A tryptophan on a β-strand, with a leucine and several arginines nearby, marks the site where a 113-residue nanobody (VHH) is modelled against its target, a CENP-V/GFA domain-containing protein from Dothideomycetes. All structures and binding effects here are model predictions, and experiments might show something different.

Target sequence: MAHPTLHGSCACGRNRYVVQIPPKDIQLAEILCDSTSASRQHSASPLTLWLRVPLTWYQSATFAQLPDEERPTILRTFISPFASHTRRQFCGYCGTQLTSWHERTREDAEHIQLTVGSLLDEDQEMLGQLGLLPSVDSSDEDTGAVDPMEGPSRPSRQVTRSGPHARGAPWFEEMVENSRLGRFKQQRGGHTYHDGSVKVEWEVVEWTEGDDADDEATSAGKRKAGELEAGDMEMRTV

Starting binder: QVQLQESGGGLVQAGGSLRLSCAASGNISGLARMGWYRQAPGKEREFVAAINYDGYTSYADSVKGRFTISRDNAKNTVYLQMNSLKPEDTAVYYCASIIDGYWGQGTQVTVSS

Computed backbone of the complex, before any changes:
């Protein structure tokens, strides 16, 4: 009997993992919404979504891209001096947060938490198929309740999607669209591959926060050297 | 880089005992949880037992009361004492640190009826 399998990766591809889900045990998987201060700071985000699964479903691998890369430099572990029973793993090269593991209780030690953001695009879609996402059935019908009491109508939540490259996290983008978060200006989508269909691109978005940082920001916040050349990238298991 | 090496497998009669050892070498400071997994021919790999650095243990239901996992942190070695062995315990046994992604090469255990 074939297992549903989820796949994850860091942004640079050096860290990869699989989660093999026994069909009879899908209910043992859950998604946690985490806004604790430790996770907020580690992820640099007000929210971390974790896929929590039994540890026995999880396998990881590291792939060196240059000859002198080793597993301990690729898969880094952080242990806070104030939380010695928690291990957080991240990619040492691209910084992607991957796992959180807690050993304070036996229950926690038998599970692992994986960042939902590190799951591959097609596996983001599989979360719904596995029943791991909140249901949206009958509660949507009453979204017609609306405009605030003010006579001047505020700009409604108008979201413009452009292009076929919008493969970010559609299930999450849908949840945001009709919420208060949808009132922020939105950036959505994924990447288009340069060979004509799907493009994986590594780039740093330039930041210009003030007048005195105009030229300096390009060297500090913008870097094209991280773009991988096909001839320089040799993937090997370590 | 860490390497895990199992030893202690072999052929034993049903009802007998074996003790498996897993020696870890390389830069292994702080391996938090070590475990034993097994795979019989044509079957999926399954969990057997695990032990945390502080000594908490976990066991699959099929081996509770018969198997005991232990750990010697000074020797960087994990042990699996297997008592009252049954033919269905026949498998290749692997030592692993799942959190850190290290697996041993496996050692064969065969229990004759």
């Amino acid at each position: 009997m074939a297992h549903p399998t989820l796949h994850g990766s860091c942004a640079c591809g050096r860290n990869r993992y699989v989660v093999q889900i026994p069909p009879k045990d899908i209910q043992l998987a859950e998604i946690l919404c985490d806004s604790t201060s430790a996770s907020r700071q580690h992820s640099a985000s007000p929210l971390t979504l974790w896929l929590r699964v039994p540890l026995t479903w999880y396998q990881s691998a590291t792939f060196a891209q240059l000859p002198d890369e080793e597993r301990p430099t690729i898969l880094r572990t952080f242990i806070s001096p104030f939380a010695s029973h928690t291990r957080r793993q991240f990619c040492g090269y691209c910084g992607t947060q991957l796992t959180s593991w807690h050993e304070r209780t036996r229950e926690d030690a038998e599970h692992i938490q994986l960042t939902v953001g590190s799951l591959l695009d097609e596996d983001q879609e599989m979360l719904g198929q596995l029943g791991l996402l909140p249901s949206v059935d009958s509660s949507d019908e009453d979204t017609g309740a609306v405009d605030p009491m003010e006579g001047p109508s505020r700009p409604s939540r108008q979201v413009t999607r452009s292009g076929p490259h919008a493969r970010g996290a559609p299930w999450f983008e849908e949840m945001v669209e009709n919420s208060r978060l949808g009132r922020f200006k939105q950036q959505r989508g994924g990447h288009t591959y340069h060979d004509g269909s799907v493009k994986v691109e590594w780039e740093v978005v330039e930041w210009t926060e003030g007048d005195d940082a105009d030229d300096e920001a390009t060297s500090a916040g913008k870097r094209k050297a991280g773009e991988l050349e096909a001839g320089d990238m040799e993937m090997r298991t370590v | 880089q860490v390497q895990l090496q199992e030893s202690g497998g072999g052929l034993v009669q049903a009802g007998g005992s074996l003790r498996l050892s897993c020696a870890a070498s390389g830069n292994i400071s702080g391996l938090a949880r070590m475990g034993w997994y097994r795979q019989a021919p044509g079957k999926e790999r399954e969990f057997v037992a695990a032990i945390n650095y502080d000594g908490y243990t976990s066991y699959a239901d099929s081996v509770k009361g018969r198997f005991t996992i232990s750990r010697d942190n000074a020797k960087n070695t994990v042990y699996l004492q297997m008592n009252s062995l049954k033919p269905e315990d026949t498998a290749v046994y692997y030592c692993a640190s799942i959190i850190d992604g290290y697996w041993g090469q496996g050692t064969q255990v065969t229990v004759s009826s």

In the starting complex, that tryptophan, target Trp101, lies against binder Ala32 and Arg33 of CDR1 and Ile99 of CDR3. CDR3 also meets target Leu55, Arg71 and Gln89, while CDR2 hydrogen-bonds to target Arg106 and Glu110. Numbering runs sequentially along each chain and follows no antibody scheme. Each mutant is compared with the parent sequence, meaning the best design so far.

## I99N

Binder Ile99 rests against target Leu55 and Trp101 and makes a backbone hydrogen bond to Gln89. The binder with I99N is predicted to underperform the parent sequence. It has no reliable pose, but a polar amide is probably a poor substitute for a hydrocarbon between two hydrophobic side chains.

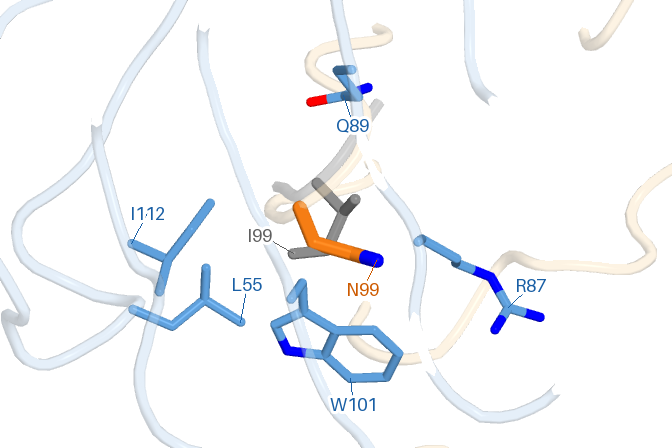
I99N beside target Leu55, Gln89 and Trp101, with the old side chain in gray, the new one in orange and target residues in blue. In every panel, a dashed line is a polar contact in that particular model; the text follows the consensus of the predictions, so the two can differ.

## G30Y

Gly30, in the binder's CDR1, only grazes target Arg87. The modelled complex with G30Y is likely looser than with the parent sequence. The tyrosine cannot be placed with confidence; the loop may lack room for a ring or may depend on glycine's backbone freedom.

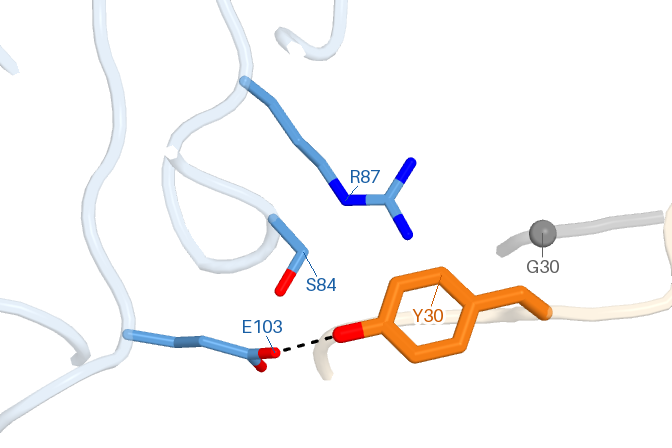
G30Y with target Ser84, Arg87 and Glu103.

## G101L

Binder Gly101, in CDR3, lies just within reach of target Ser60 and Arg71. If you make G101L, predicted binding goes down. No dependable pose emerges, and one possibility is that a side chain here keeps the loop from approaching the target.

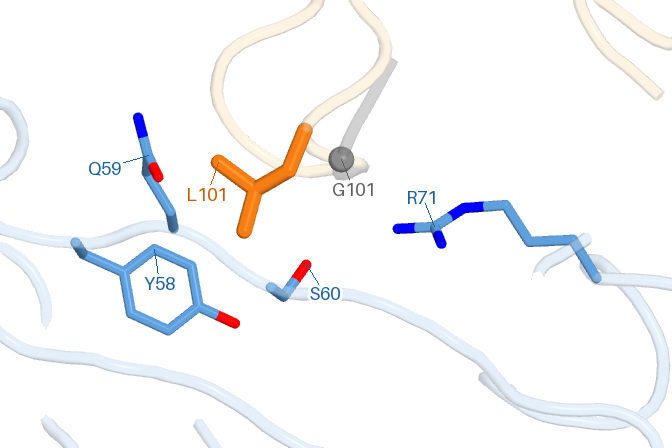
G101L laid onto the parent's pose, near target Tyr58, Gln59, Ser60 and Arg71.

## N52V/I98F/D100Q

Binder Asn52 in CDR2 brushes target Trp101, Glu103 and Ala109. In CDR3, Ile98 leans on target Leu55, and Asp100 has a backbone hydrogen bond to target Arg71. Modelled with the target, this mutant is seemingly a weaker binder. Its contacts are uncertain, and the loss cannot be assigned to any one mutation.

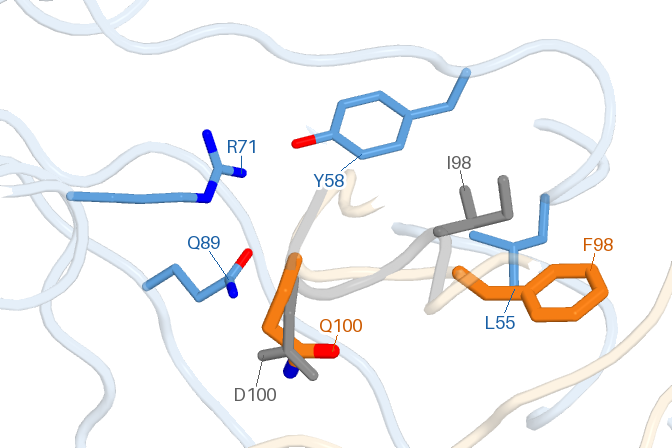
D100Q and I98F laid onto the parent's pose, with target Leu55, Tyr58, Arg71 and Gln89.

## A32E/D54L/G101S

Binder Ala32 sits against target Arg87 and Trp101. Binder Asp54, in CDR2, skims target His85, as binder Gly101 does target Ser60 and Arg71. Carrying A32E/D54L/G101S, the nanobody is expected to bind less readily. The model settles on no clear pose. A carboxylate crowded against the tryptophan could be costly, though either of the other mutations could also be responsible.

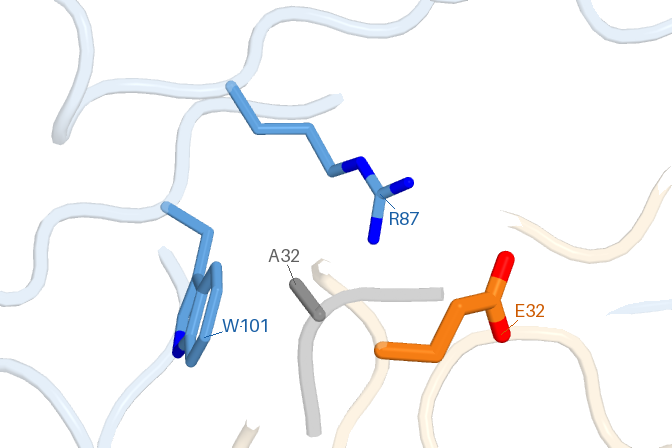
A32E with target Arg87 and Trp101.

## G30L/D100W/G101L

This mutant enlarges binder Gly30, near target Arg87, along with binder Asp100 and Gly101, both beside target Arg71. It is computed to underperform the parent sequence. No trustworthy pose results. Since G101L is unfavorable alone, the outcome says little about the other two mutations.

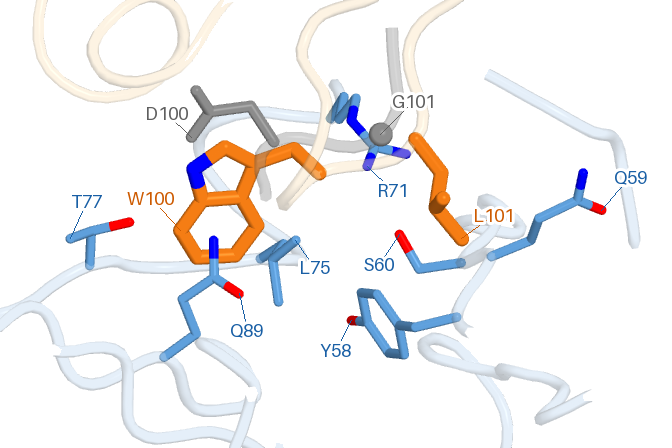
D100W and G101L laid onto the parent's pose, with target residues including Ser60, Arg71, Leu75 and Gln89.

## Y56D/S58L/I98V

In the binder's CDR2, Tyr56 has no consistent partner and Ser58 hydrogen-bonds to target Glu110; in CDR3, Ile98 contacts target Leu55. The predicted complex with Y56D/S58L/I98V is likely looser than the parent's. Its geometry is unresolved. Losing the serine hydroxyl, shortening the isoleucine and trading a ring for a charge may each contribute.

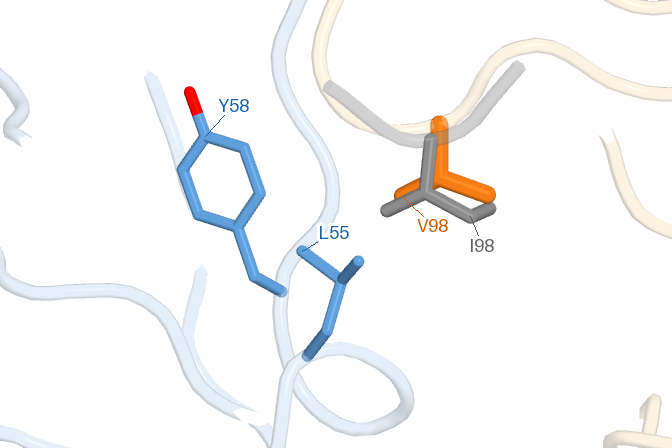
I98V with target Leu55 and Tyr58.

## S58T

Threonine keeps a hydroxyl where binder Ser58 bonds to target Glu110, and adds a methyl group. With S58T, computed binding drops. The binder can no longer be placed reliably, so the cause is unclear, but a hydroxyl alone seems insufficient and the extra bulk may not fit.

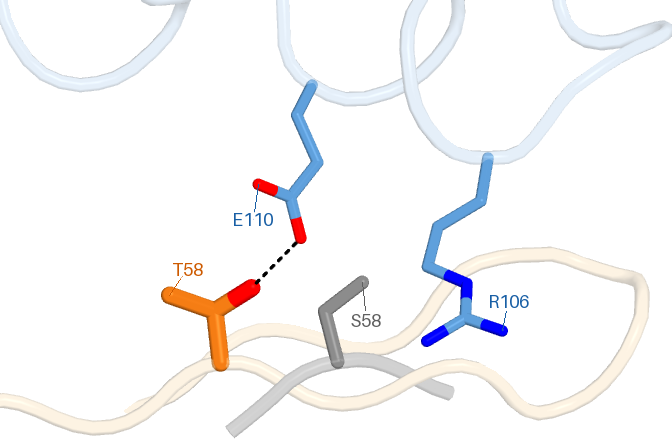
S58T with target Arg106 and Glu110.

## N52W

Binder Asn52 makes only glancing contact with target Trp101, Glu103 and Ala109. The N52W mutant appears to be a weaker binder when modelled. It has no convincing pose, perhaps because an indole needs more space than this edge of the site offers.

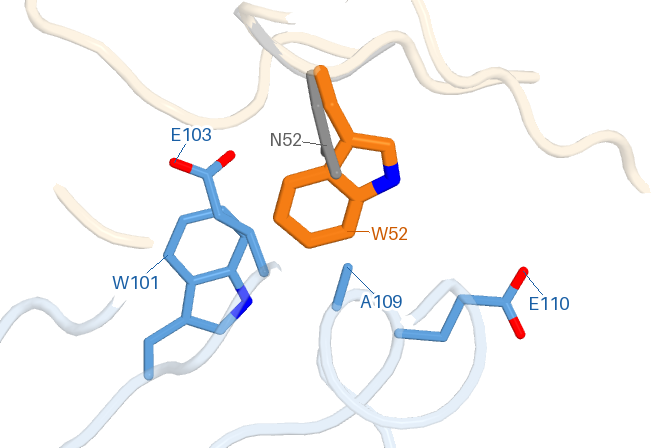
N52W laid onto the parent's pose, with target Trp101, Glu103, Ala109 and Glu110.

## G30M

A flexible, unbranched side chain replaces binder Gly30, at the fringe of target Arg87. With G30M, the nanobody is predicted to bind less readily, and its pose is uncertain. Methionine and tyrosine both fall short alone, which suggests that this position benefits from glycine's small size or flexibility.

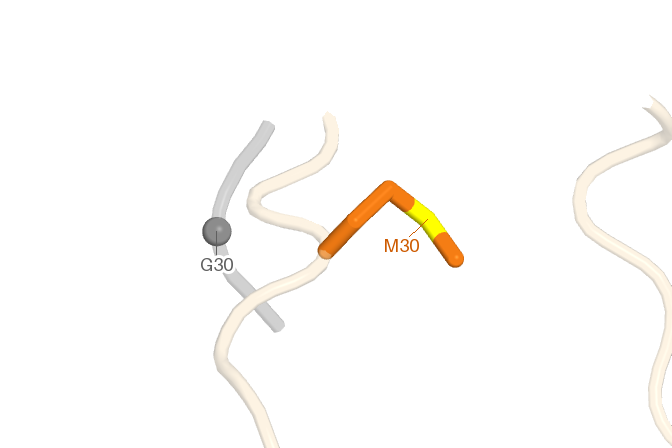
G30M, with no target residue close enough to be drawn.

## G30F/R33Q/Y53F

Binder Arg33 lies against target Trp101, while binder Gly30 and Tyr53 (CDR2) lightly touch target Arg87 and Glu103, respectively. The binder with G30F/R33Q/Y53F underperforms the parent sequence in the prediction. No new contacts can be trusted. Replacing Gly30 could be enough to explain this, but the mutations are not separated.

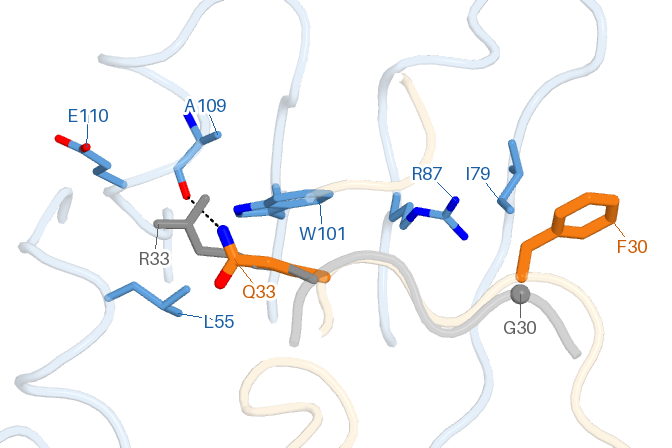
R33Q and G30F with target residues including Leu55, Arg87 and Trp101.

## Y53F/Y56F/D100N

These mutations remove hydroxyls from binder Tyr53, near target Glu103, and binder Tyr56, which lacks a steady contact. They also neutralize binder Asp100, beside target Arg71. The computed complex is likely looser than with the parent sequence. There is no firm pose, and the old contacts do not explain why such mild changes matter.

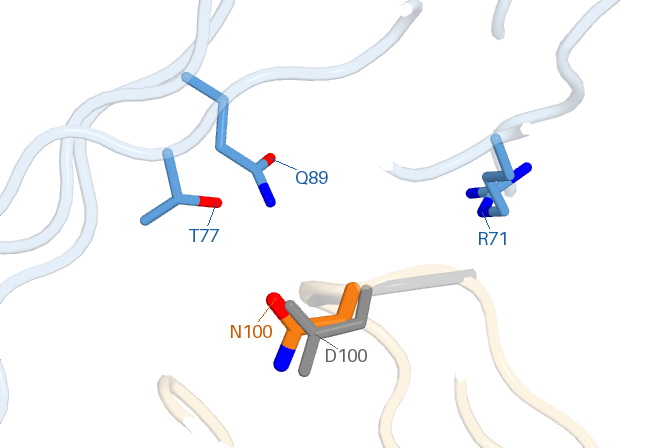
D100N with target Arg71, Thr77 and Gln89.

## Y53S

Binder Tyr53 makes only marginal contact with target Glu103. If you make Y53S, predicted binding goes up. Ser53 now hydrogen-bonds to target Glu103, and neighboring binder Asn52 settles against target Trp101. The short side chain probably puts a hydroxyl at a useful distance from the carboxylate and lets CDR2 sit closer. Y53S is carried forward into the parent sequence.

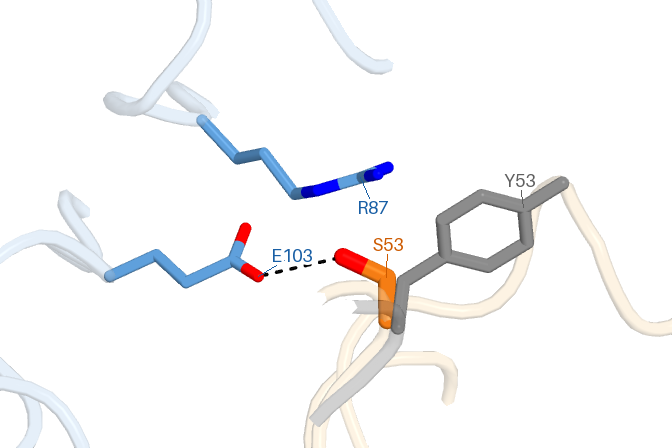
Y53S with target Arg87 and Glu103.

## I98L

In the new parent sequence, binder Ile98 contacts target Leu55 and Tyr58. Modelled in complex, the I98L mutant is seemingly no different as a binder. Leu98 keeps target Leu55 but loses Tyr58, and a hydrogen bond from binder Glu44 to target His3 also disappears. An aliphatic side chain of equal size appears to serve about as well, and the parent sequence stays unchanged.

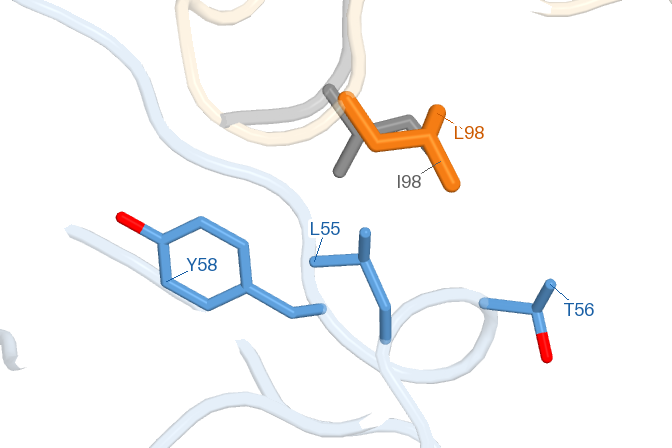
I98L with target Leu55, Thr56 and Tyr58.

## I99W

Binder Ile99 still bridges target Leu55 and Trp101, with its backbone hydrogen bond to Gln89. Carrying I99W, the nanobody is expected to bind far less readily, and no credible pose remains. Together with I99N, this suggests a spot that selects for both hydrophobicity and size, with asparagine too polar and tryptophan too large.

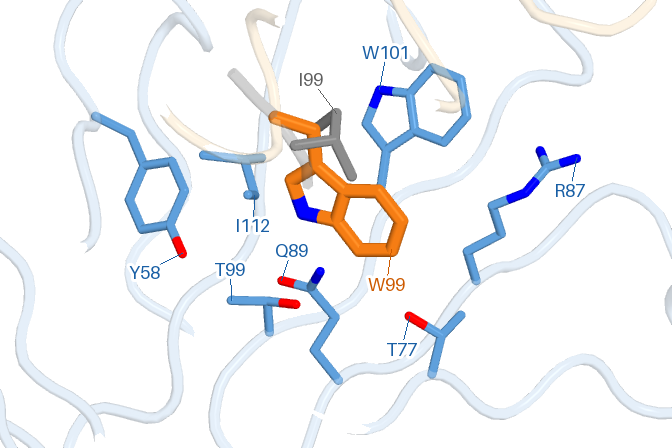
I99W with target residues including Tyr58, Gln89, Trp101 and Ile112.

## R33T/I98L/D100E

In the parent sequence, binder Arg33 rests on target Trp101 and binder Ile98 on target Leu55 and Tyr58. Binder Asp100 by now only brushes target Arg71 and Gln89. The binder with R33T/I98L/D100E is predicted to outbind the parent sequence by a wide margin, and all three mutations are carried forward.

The pose shifts. Thr33 meets target Leu55, Leu98 touches target Leu55 and Thr56, and Glu100 forms a salt bridge with target Arg87. In the binder's framework, Tyr37 hydrogen-bonds to the backbone of target Thr56 and lies against target Gln59, while Glu44 trades target His3 for Gln20. Binder Ala32 loses its contact with target Arg87, as binder Asn52 does with target Trp101.

Glutamate's extra reach may allow the salt bridge, and the smaller threonine may let the framework move in. I98L makes no evident difference alone, so the gain probably needs one or both of the others, but neither is tested by itself.

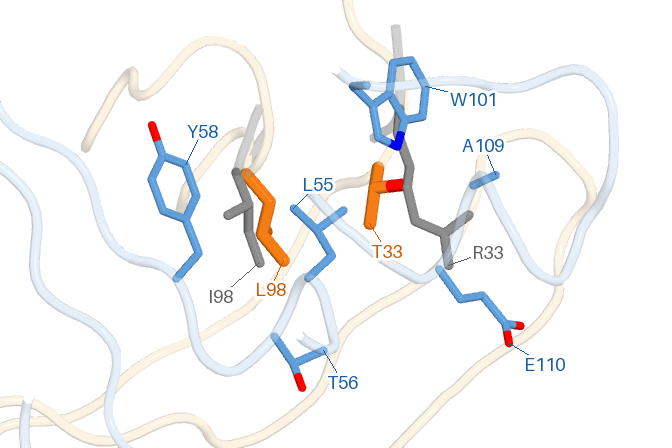
I98L and R33T with target residues including Leu55, Thr56, Tyr58 and Trp101.

## Y56A

Binder Tyr56, which had no steady partner at the start, lies against target Arg106 in the current parent sequence. The modelled complex with Y56A is likely far looser. No reliable pose is found. An aromatic ring offers arginine a broad surface that a methyl group cannot, which plausibly explains the loss, and Tyr56 is kept.

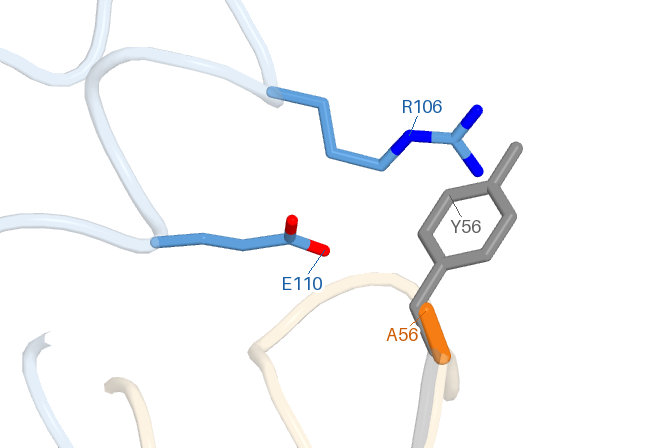
Y56A laid onto the parent's pose, with target Arg106 and Glu110.

## The best design and what the target favors

The best design is R33T/Y53S/I98L/D100E, which has a confidently modelled interface and is predicted to bind far better than the starting nanobody.

Final binder: QVQLQESGGGLVQAGGSLRLSCAASGNISGLATMGWYRQAPGKEREFVAAINSDGYTSYADSVKGRFTISRDNAKNTVYLQMNSLKPEDTAVYYCASLIEGYWGQGTQVTVSS

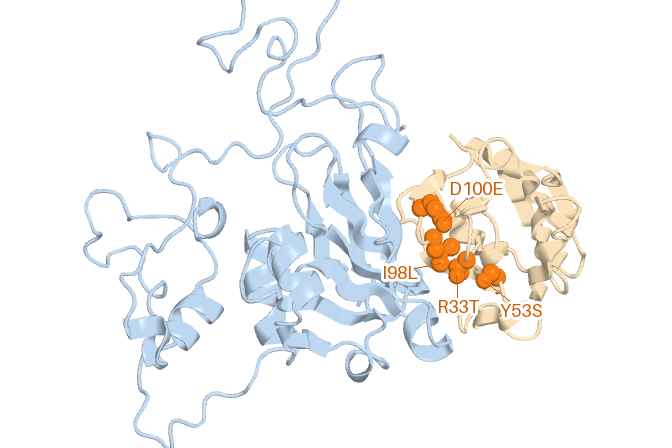
The whole final complex, with the target in pale blue, the binder in pale orange and side chains that differ from the start as orange spheres.

The predictions favor covering target Leu55 and Trp101 with small to medium side chains: binder Ala32, Thr33, Leu98 and Ile99. Isoleucine and leucine perform alike at binder position 98 where compared directly, whereas position 99 prefers isoleucine to both the polar and the bulky alternative.

Around this center, the favored design engages the target's arginines. Target Arg87 takes a salt bridge from binder Glu100 and a backbone hydrogen bond from binder Gly30. Target Arg71 meets the backbone of binder Gly101 and packs with binder Tyr102, and target Arg106 pairs with the aromatic binder Tyr56. The binder's framework widens the interface, with Tyr37, Glu44, Arg45, Phe47 and Trp103 spread over target Gln20, Thr56, Gln59 and Ser60, and binder Asp61 forming a salt bridge with target Lys24.

Serine is favored at binder positions 53 and 58, although their hydrogen bonds in earlier poses are not among the final contacts. On the binder, the predictions argue against replacing Gly30 or Gly101, putting tryptophan at 52 or 99, making 99 polar, or cutting Tyr56 back to alanine.